Mutating a nanobody against a YybH family protein

The surface this nanobody covers is made mostly of beta strands, bordered by loops and a small piece of helix. It belongs to a YybH family protein from Edaphobacter aggregans. Structures and outcomes here are computed rather than measured, so read every effect on binding as a prediction.

Target sequence: MHAKLPEEVDSLFFEAMNQGDIDAAVAFHEPTARWLQQSGKIISGLPDIRTELLGFLALKPKFTAEITALASGDENVALTRSTWSLMGTDANGQPVTMGAKSTEVVRRQSDGTWLFAIIAPGAD

Starting nanobody: QVQLVETGGGLVQAGGSLRLSCAASGSDFIRYVMGWFRQAPGKEREFVATINPRGSSTYYADSVKGRFTISRDNGKNMVYLQMHSLKPEDTAIYYCAAAPNYWYVTENQYDYWGQGTQVTVSS

Predicted structure:
């Protein structure tokens, strides 16, 4: 699935994560995407983003999210916001419920689809 | 290292209100997710509420939704729990806690804890 609207980057990404599809989840990111964690740590590029996403997938997560988007006037870039939570299970078999409010920058590609350029979990 | 001190506990009649405060000292308070937990006599400590570093996103246990409000003042390094419509089952020691990334309902994800403040709700 390809995102044809800015908010679809978020929704299709969460669907991929709910299906455990790491390749699809990573594919919603630009090769140069950067992920800013609430701690201030910056994760750059697809290999490091993949590692972070695998950490979430180890929880066998079920994400739910509410998503909004605002595209720039020329519609080449957009701000998306998600309020998301997940339910899952940690390595010790104990239940995990967690979440955040995240902000992303998504960018329109030459083929008219959209990808994450910057991801800030916990940023509003 | 963050040090947390809760205040504002006490005895209150059922249906009443109480506001708990948590003063944080040490480094970098504004980067932490903050939470409130409580422990009633003979029970395990349970999640109450959490708030993200900027104060823009909150999450509540079902048992307190609509009655409790978590907030923070990053200029004063304070976290608050405003409690309304208190019930005897809200009687517990209330703890303030801090975590570095995401909000969690499980206590083992929080790195720093206060020593707690007692809330007693009489019928």
């Amino acid at each position: 699935m390809h995102a044809k609207l800015p908010e679809e980057v978020d929704s299709l990404f969460f669907e991929a994560m709910n299906q455990g599809d790491i390749d699809a989840a990573v594919a919603f990111h630009e090769p140069t995407a950067r992920w800013l964690q609430q701690s201030g740590k910056i994760i750059s590029g697809l290999p490091d983003i993949r590692t972070e996403l695998l950490g979430f997938l180890a929880l066998k997560p079920k994400f739910t999210a509410e998503i909004t988007a605002l595209a720039s006037g020329d519609e080449n870039v957009a701000l998306t916001r998600s309020t998301w939570s997940l339910m899952g299970t940690d390595a010790n078999g104990q239940p995990v419920t967690m979440g955040a409010k995240s902000t992303e920058v998504v960018r329109r590609q030459s083929d008219g689809t959209w990808l994450f350029a910057i991801i800030a979990p916990g940023a509003d | 290292q963050v040090q947390l001190v809760e205040t504002g506990g006490g005895l209150v009649q059922a249906g009443g209100s109480l506001r708990l405060s948590c003063a944080a000292s040490g480094s970098d308070f504004i980067r932490y997710v903050m939470g409130w937990f409580r422990q009633a006599p003979g029970k395990e400590r349970e999640f109450v509420a959490t708030i993200n570093p900027r104060g823009s996103s909150t999450y509540y246990a079902d048992s307190v939704k609509g009655r409790f409000t978590i907030s923070r003042d990053n200029g004063k390094n304070m976290v608050y729990l405003q409690m309304h419509s208190l019930k005897p089952e809200d009687t517990a020691i209330y703890y303030c806690a801090a975590a570095p990334n995401y909000w969690y309902v499980t206590e083992n994800q929080y790195d720093y804890w206060g020593q707690g403040t007692q809330v007693t709700v009489s019928s």

Residues are numbered sequentially along each chain, not by an antibody scheme. In the starting model, the binder's CDR3 lies along the target strand that runs through T97, M98 and G99. CDR2 reaches the target's Q38 and D124, and CDR1 meets its S39. Each step mutates the running best, initially the starting nanobody, and is compared with it.

Step 1. S to D at position 57, in CDR2, is predicted to improve binding. The serine only grazes the target's K101, whereas the aspartate packs against it. A negative side chain plausibly suits a lysine neighbour, although no salt bridge appears. Elsewhere, binder Y59 settles against the target's T97 and binder N101 gains a hydrogen bond to the backbone of Q38, while binder R31 stops packing on S39. D57 joins the running best.

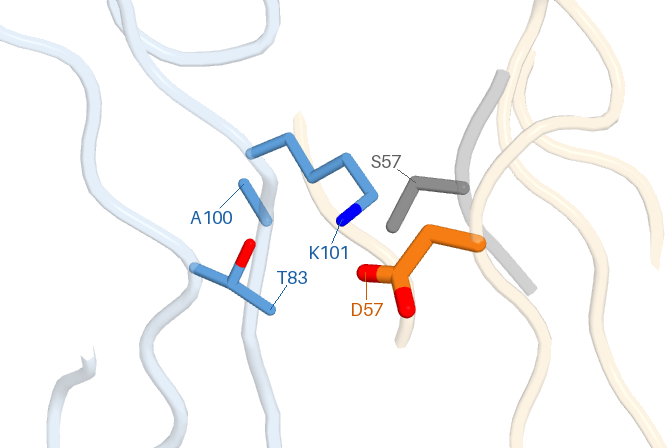
S to D at position 57 near the target's T83, A100 and K101, with the old side chain in gray, the new one in orange and target residues in blue. Each close-up shows one of several predicted models, with close polar atoms joined by dashes; only those that persist from model to model count as bonds in the text.

Step 2. P to T at position 53, in CDR2, is predicted to be tolerated, with no clear gain or loss. The proline packs against the target's Q38, and threonine keeps that contact while adding a hydrogen bond to it. Binder N101 also bonds to the backbone of the target's S39. New hydrogen bonds need not pay off, perhaps because the groups involved must give up bonds to water. The running best keeps P53.

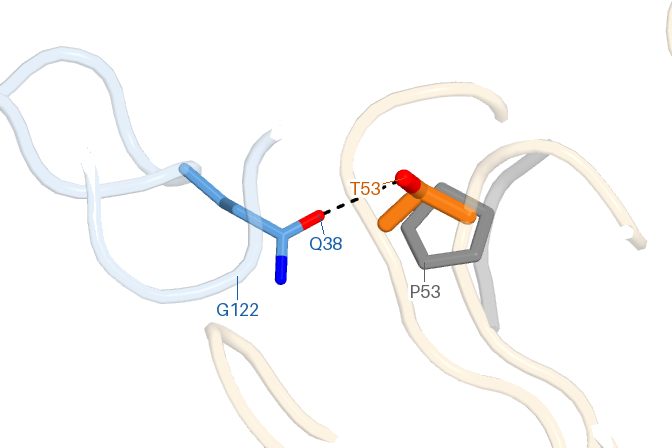
P to T at position 53, with the target's Q38 and G122.

Step 3. R to S at position 54, in CDR2, together with Y to F at position 104, in CDR3, is predicted to impair binding. In the running best, R54 packs against the target's D124 and forms a salt bridge with it, while Y104 rests on the target's M98. The mutations remove a positive charge and a hydroxyl group, and the variant cannot be placed reliably on the target. This step cannot divide the blame between them, and neither is kept.

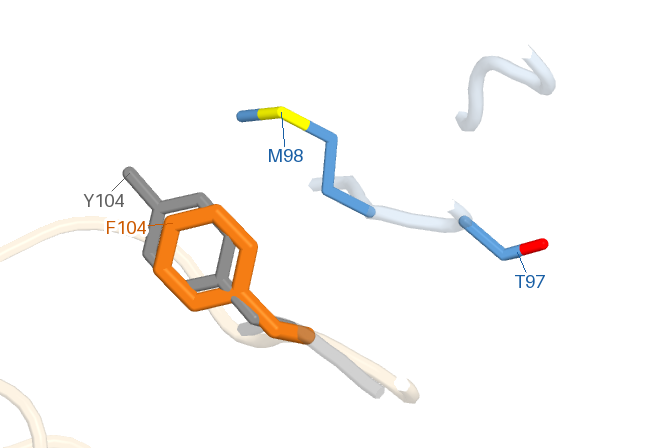
Y to F at position 104, with the target's T97 and M98.

Step 4. With Y to R at position 59, in CDR2, the modelled interface improves. The tyrosine packs against the target's T97, while the arginine merely brushes T83. Binder N52 also loses a hydrogen bond to the target's D124, and binder R54 no longer packs against that residue. These losses do not explain the gain, though a flexible, charged side chain may suit this peripheral site better than a ring. R59 is carried forward.

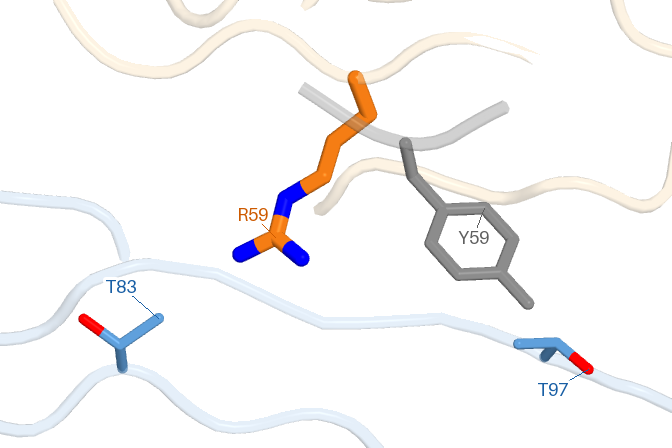
Y to R at position 59, with the target's T83 and T97.

Step 5. W to Y at position 103, in CDR3, is predicted to be severely damaging. The tryptophan packs against the target's S85, T97, M98 and G99 and makes hydrogen bonds to the backbone of G99, including one from its own backbone. Tyrosine retains only the contact with M98. Binder D57 and R59 find new hydrogen bonds to the target backbone, at K101 for the former and at W84 and A100 for the latter, but these do not compensate. The broad indole ring seems to fit this strand in a way that a smaller ring cannot. W103 stays.

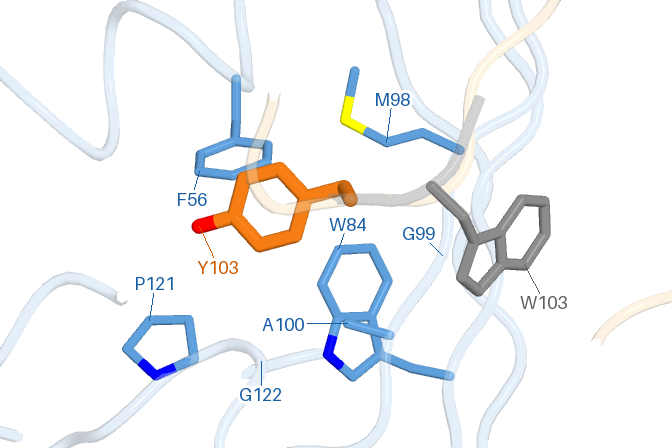
W to Y at position 103, with target residues including W84, M98 and G99.

Step 6. W to F at position 103 and Y to L at position 104 are together predicted to destabilize the complex greatly. The binder shifts on the target. F103 gives up the tryptophan's hydrogen bonds and packs against F56, W84, M98, A100 and P121, largely the patch that binder Y102 normally covers, and Y102 loses F56 and W84. L104 trades the tyrosine's packing on M98 for a backbone bond with G99, as though the loop has slipped along the strand. Binder N101 loses its bond to Q38, while D57 gains one to the target's K101 and R59 gains bonds to W84 and S85. Filling the hydrophobic patch with a different residue does not rescue this arrangement, and both mutations are dropped.

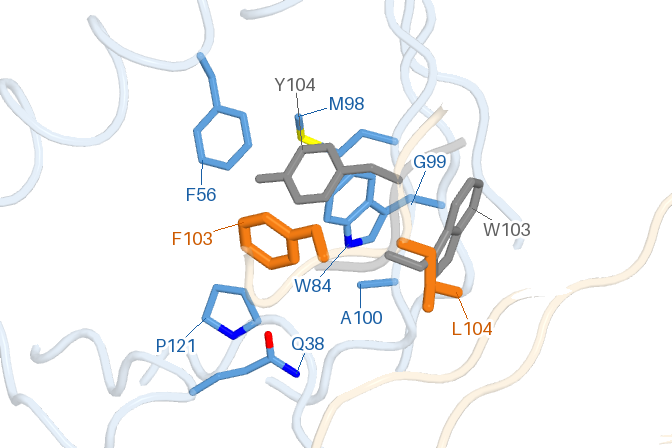
W to F at position 103 and Y to L at position 104, with target residues including F56, W84, M98, G99 and P121.

Step 7. Y to F at position 104, this time alone, gives what is expected to be a much weaker binder. Both rings pack against the target's M98, so the contacts do not account for the difference. The tyrosine hydroxyl evidently matters to the model, possibly through the shape or solvation of the loop. This mutation could also have contributed to the outcome of step 3. The running best retains Y104.

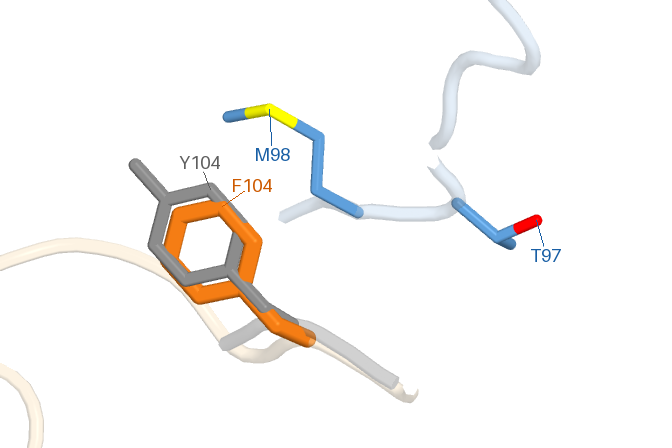
Y to F at position 104, beside the target's T97 and M98.

Step 8. T to G at position 106, in CDR3, leaves predicted binding about the same. The threonine only skims the target's P95, V96 and T97, and glycine makes no lasting contact. Binder N108 loses a hydrogen bond to the target's D90, while binder N52 and R54 recover the contacts with D124 lost in step 4. The side chain appears to contribute little, or these changes offset one another. T106 remains.

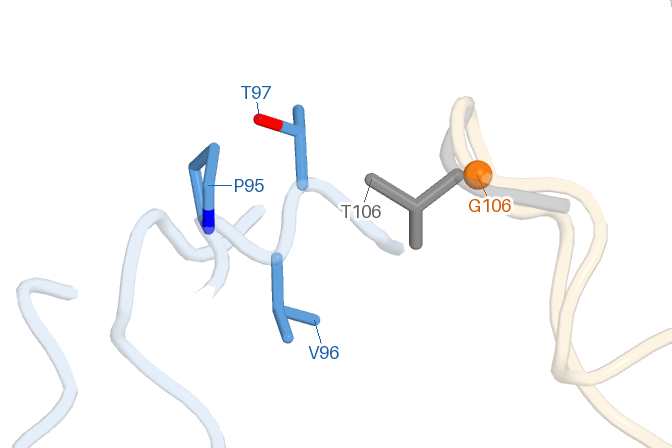
T to G at position 106, with the target's P95, V96 and T97.

Step 9. Y to K at position 102, in CDR3, is predicted to impair binding severely. The tyrosine sits against the target's F56, W84, M98 and P121, a cluster of aromatic and other nonpolar side chains. With lysine, the model finds no dependable binding position. A likely reason is that lysine lacks a flat ring and brings a charge that is costly to bury among such neighbours. The mutation is discarded.

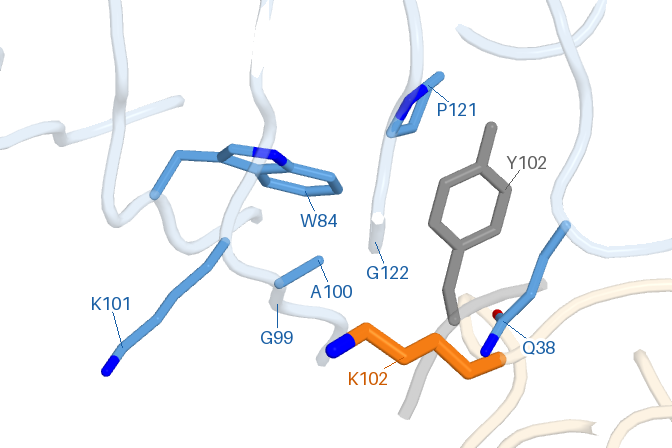
Y to K at position 102, with target residues including Q38, W84 and P121.

Step 10. With Y to F at position 102, the modelled interface deteriorates sharply. Phenylalanine keeps the tyrosine's packing against the target's F56, W84, M98 and P121 and even adds A100, but neighbouring binder N101 loses its hydrogen bond to the backbone of Q38. Hydrophobic packing alone therefore seems insufficient here. The hydroxyl may help position the ring and the loop around it, although no hydrogen bond from it to the target is seen. Y102 stays.

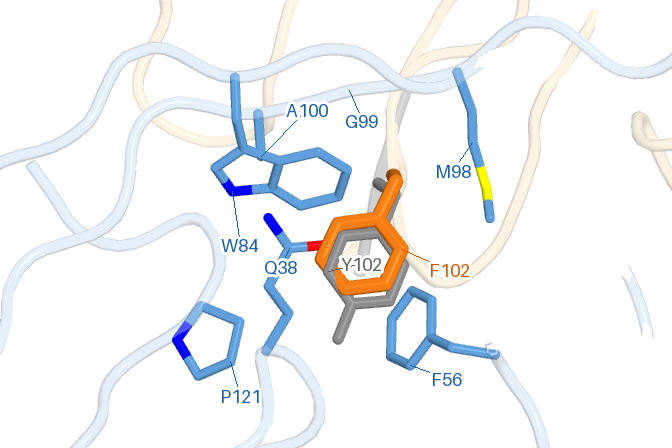
Y to F at position 102, with target residues including Q38, F56, W84, M98 and P121.

Step 11. Y to E at position 102 is predicted to be highly damaging. The ring that covers the target's nonpolar cluster gives way to a short, negatively charged side chain, and the complex has no convincing arrangement. Taken with lysine and phenylalanine, this suggests that the site disfavors either charge and calls for both the ring and the hydroxyl of tyrosine. The running best is unchanged.

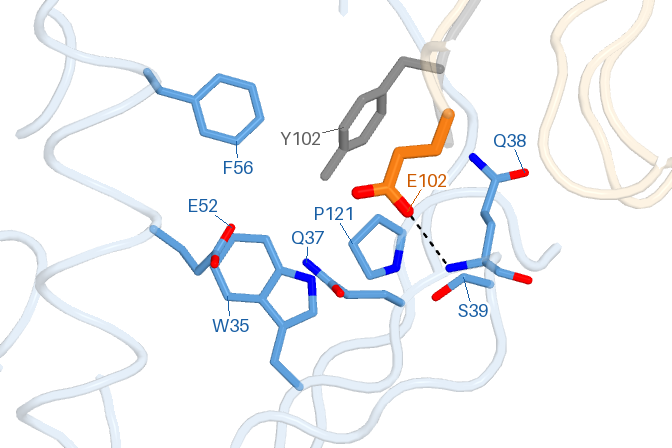
Y to E at position 102, with target residues including W35, Q37, Q38, F56 and P121.

Step 12. R to A at position 54, in CDR2, combined with P to K at position 100, in CDR3, is predicted to destabilize the complex strongly. Alanine cannot make the arginine's salt bridge with the target's D124. P100 has no persistent target contact, but its rigid ring may shape the loop leading into Y102 and W103. The variant's position on the target is uncertain, and either mutation or both could be responsible. Neither is kept.

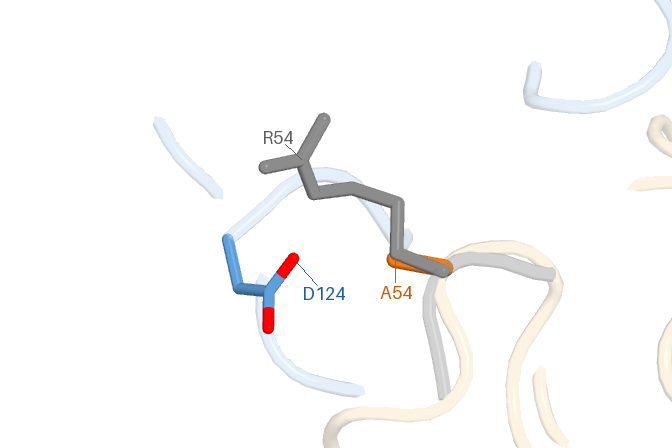
R to A at position 54 near the target's D124, with the variant laid onto the earlier design's pose.

Step 13. R to G at position 31, in CDR1, along with S to T at position 56, in CDR2, is predicted to be advantageous. In the current model the arginine packs against the target's S39, whereas glycine only lightly touches Q38 and S39. Threonine preserves the serine's hydrogen bond to the target's D124 and adds a methyl group. Removing a long side chain may ease the fit, or the branched threonine may steady CDR2, but the contacts show no clear gain and neither mutation can be credited alone. Both enter the running best.

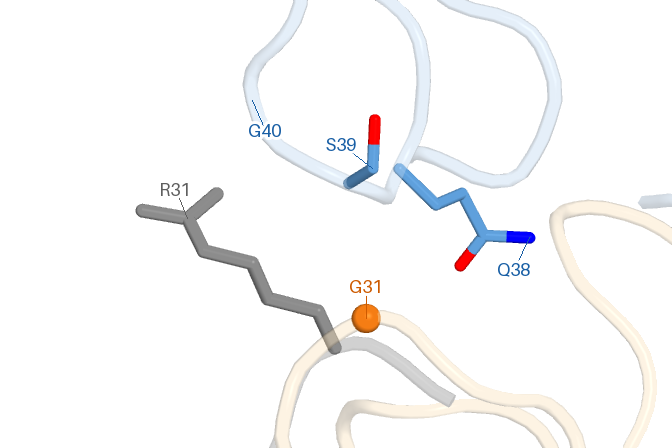
R to G at position 31, with the target's Q38, S39 and G40.

Step 14. N to L at position 52, in CDR2, yields what is expected to be a far weaker binder. The asparagine makes only glancing contact with the target's Q38 and G122, yet the leucine variant has no reliable placement. In some earlier models N52 hydrogen bonds to the target's D124, so a nonpolar side chain may be ill suited to this polar spot, or it may disturb the shape of CDR2. N52 is retained.

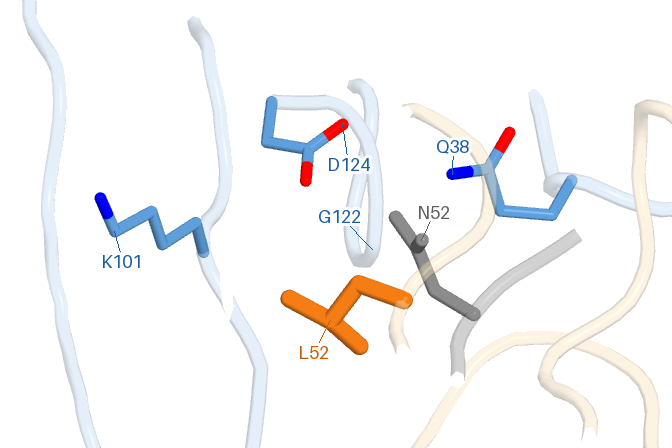
N to L at position 52, with the target's Q38, K101, G122 and D124.

Step 15. A to V at position 99, near the start of CDR3, is predicted to stabilize the complex. Neither residue makes sustained contact with the target, so the effect is presumably indirect. The larger, branched valine may pack better within the nanobody or restrain the loop in a shape that suits the target. V99 becomes part of the running best.

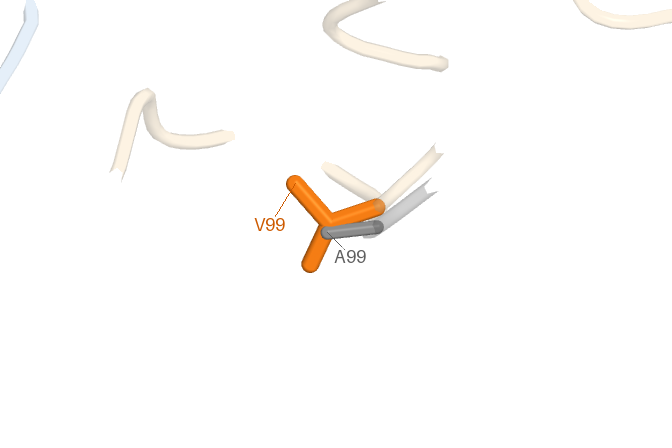
A to V at position 99, with no target residue close enough to be drawn.

Step 16. W to G at position 103 is predicted to impair binding drastically. Glycine removes the ring that packs against the target's S85, T97, M98 and G99, and the model can no longer settle on a placement. Glycine could in principle keep a backbone hydrogen bond with G99, but the indole is probably what holds the loop there. This agrees with step 5, and W103 stays.

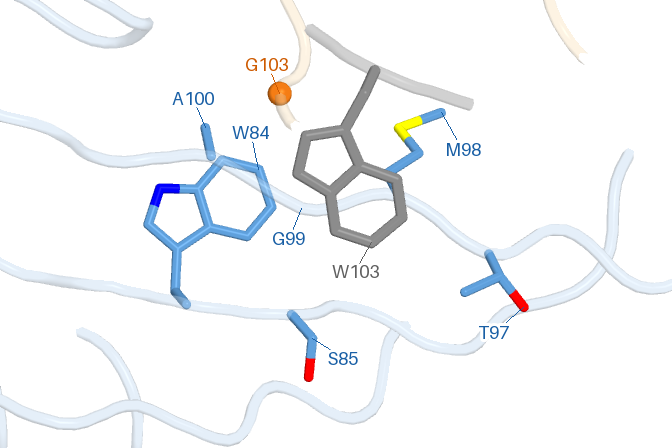
W to G at position 103, with the target's W84, S85, T97, M98, G99 and A100.

The best design overall is the one from step 15. It carries R to G at position 31, S to T at position 56, S to D at position 57, Y to R at position 59 and A to V at position 99. It is expected to be a much stronger binder than the starting nanobody, and its interface is modelled with confidence.

Final nanobody: QVQLVETGGGLVQAGGSLRLSCAASGSDFIGYVMGWFRQAPGKEREFVATINPRGTDTRYADSVKGRFTISRDNGKNMVYLQMHSLKPEDTAIYYCAAVPNYWYVTENQYDYWGQGTQVTVSS

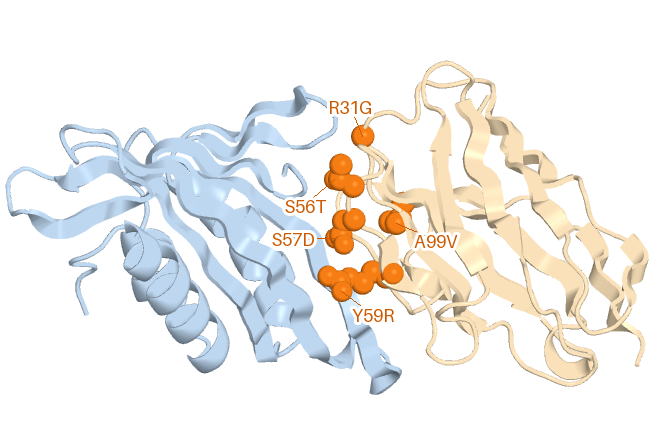
The whole final complex, with the target in pale blue, the binder in pale orange and the side chains that differ from the start as orange spheres.

Against this target, the predictions favor an intact aromatic core in CDR3. Binder position 102 calls for tyrosine on the target's F56, W84, M98 and P121, position 103 for tryptophan along S85 and T97 to G99, and position 104 for tyrosine against V96 and M98. Backbone hydrogen bonds from binder W103 to G99 and from V105 to T97 tie the loop to the target strand. On either side, binder N101 bonds to the backbone of the target's Q38 and N108 to D90.

Around that core, the predictions favor aspartate at binder position 57 beside the target's K101, a small hydroxyl-bearing residue at 56 for D124, and proline or threonine at 53 against Q38. They also favor arginine at 59, valine at 99, and glycine at 31 when paired with threonine at 56, although these make little or no direct contact. The changes to avoid are a charge at 102, loss of the hydroxyl at 102 or 104, a smaller side chain at 103, and leucine at 52. Keeping R54 and P100 is prudent, though neither is tested alone and the R54 salt bridge is not among the final design's contacts.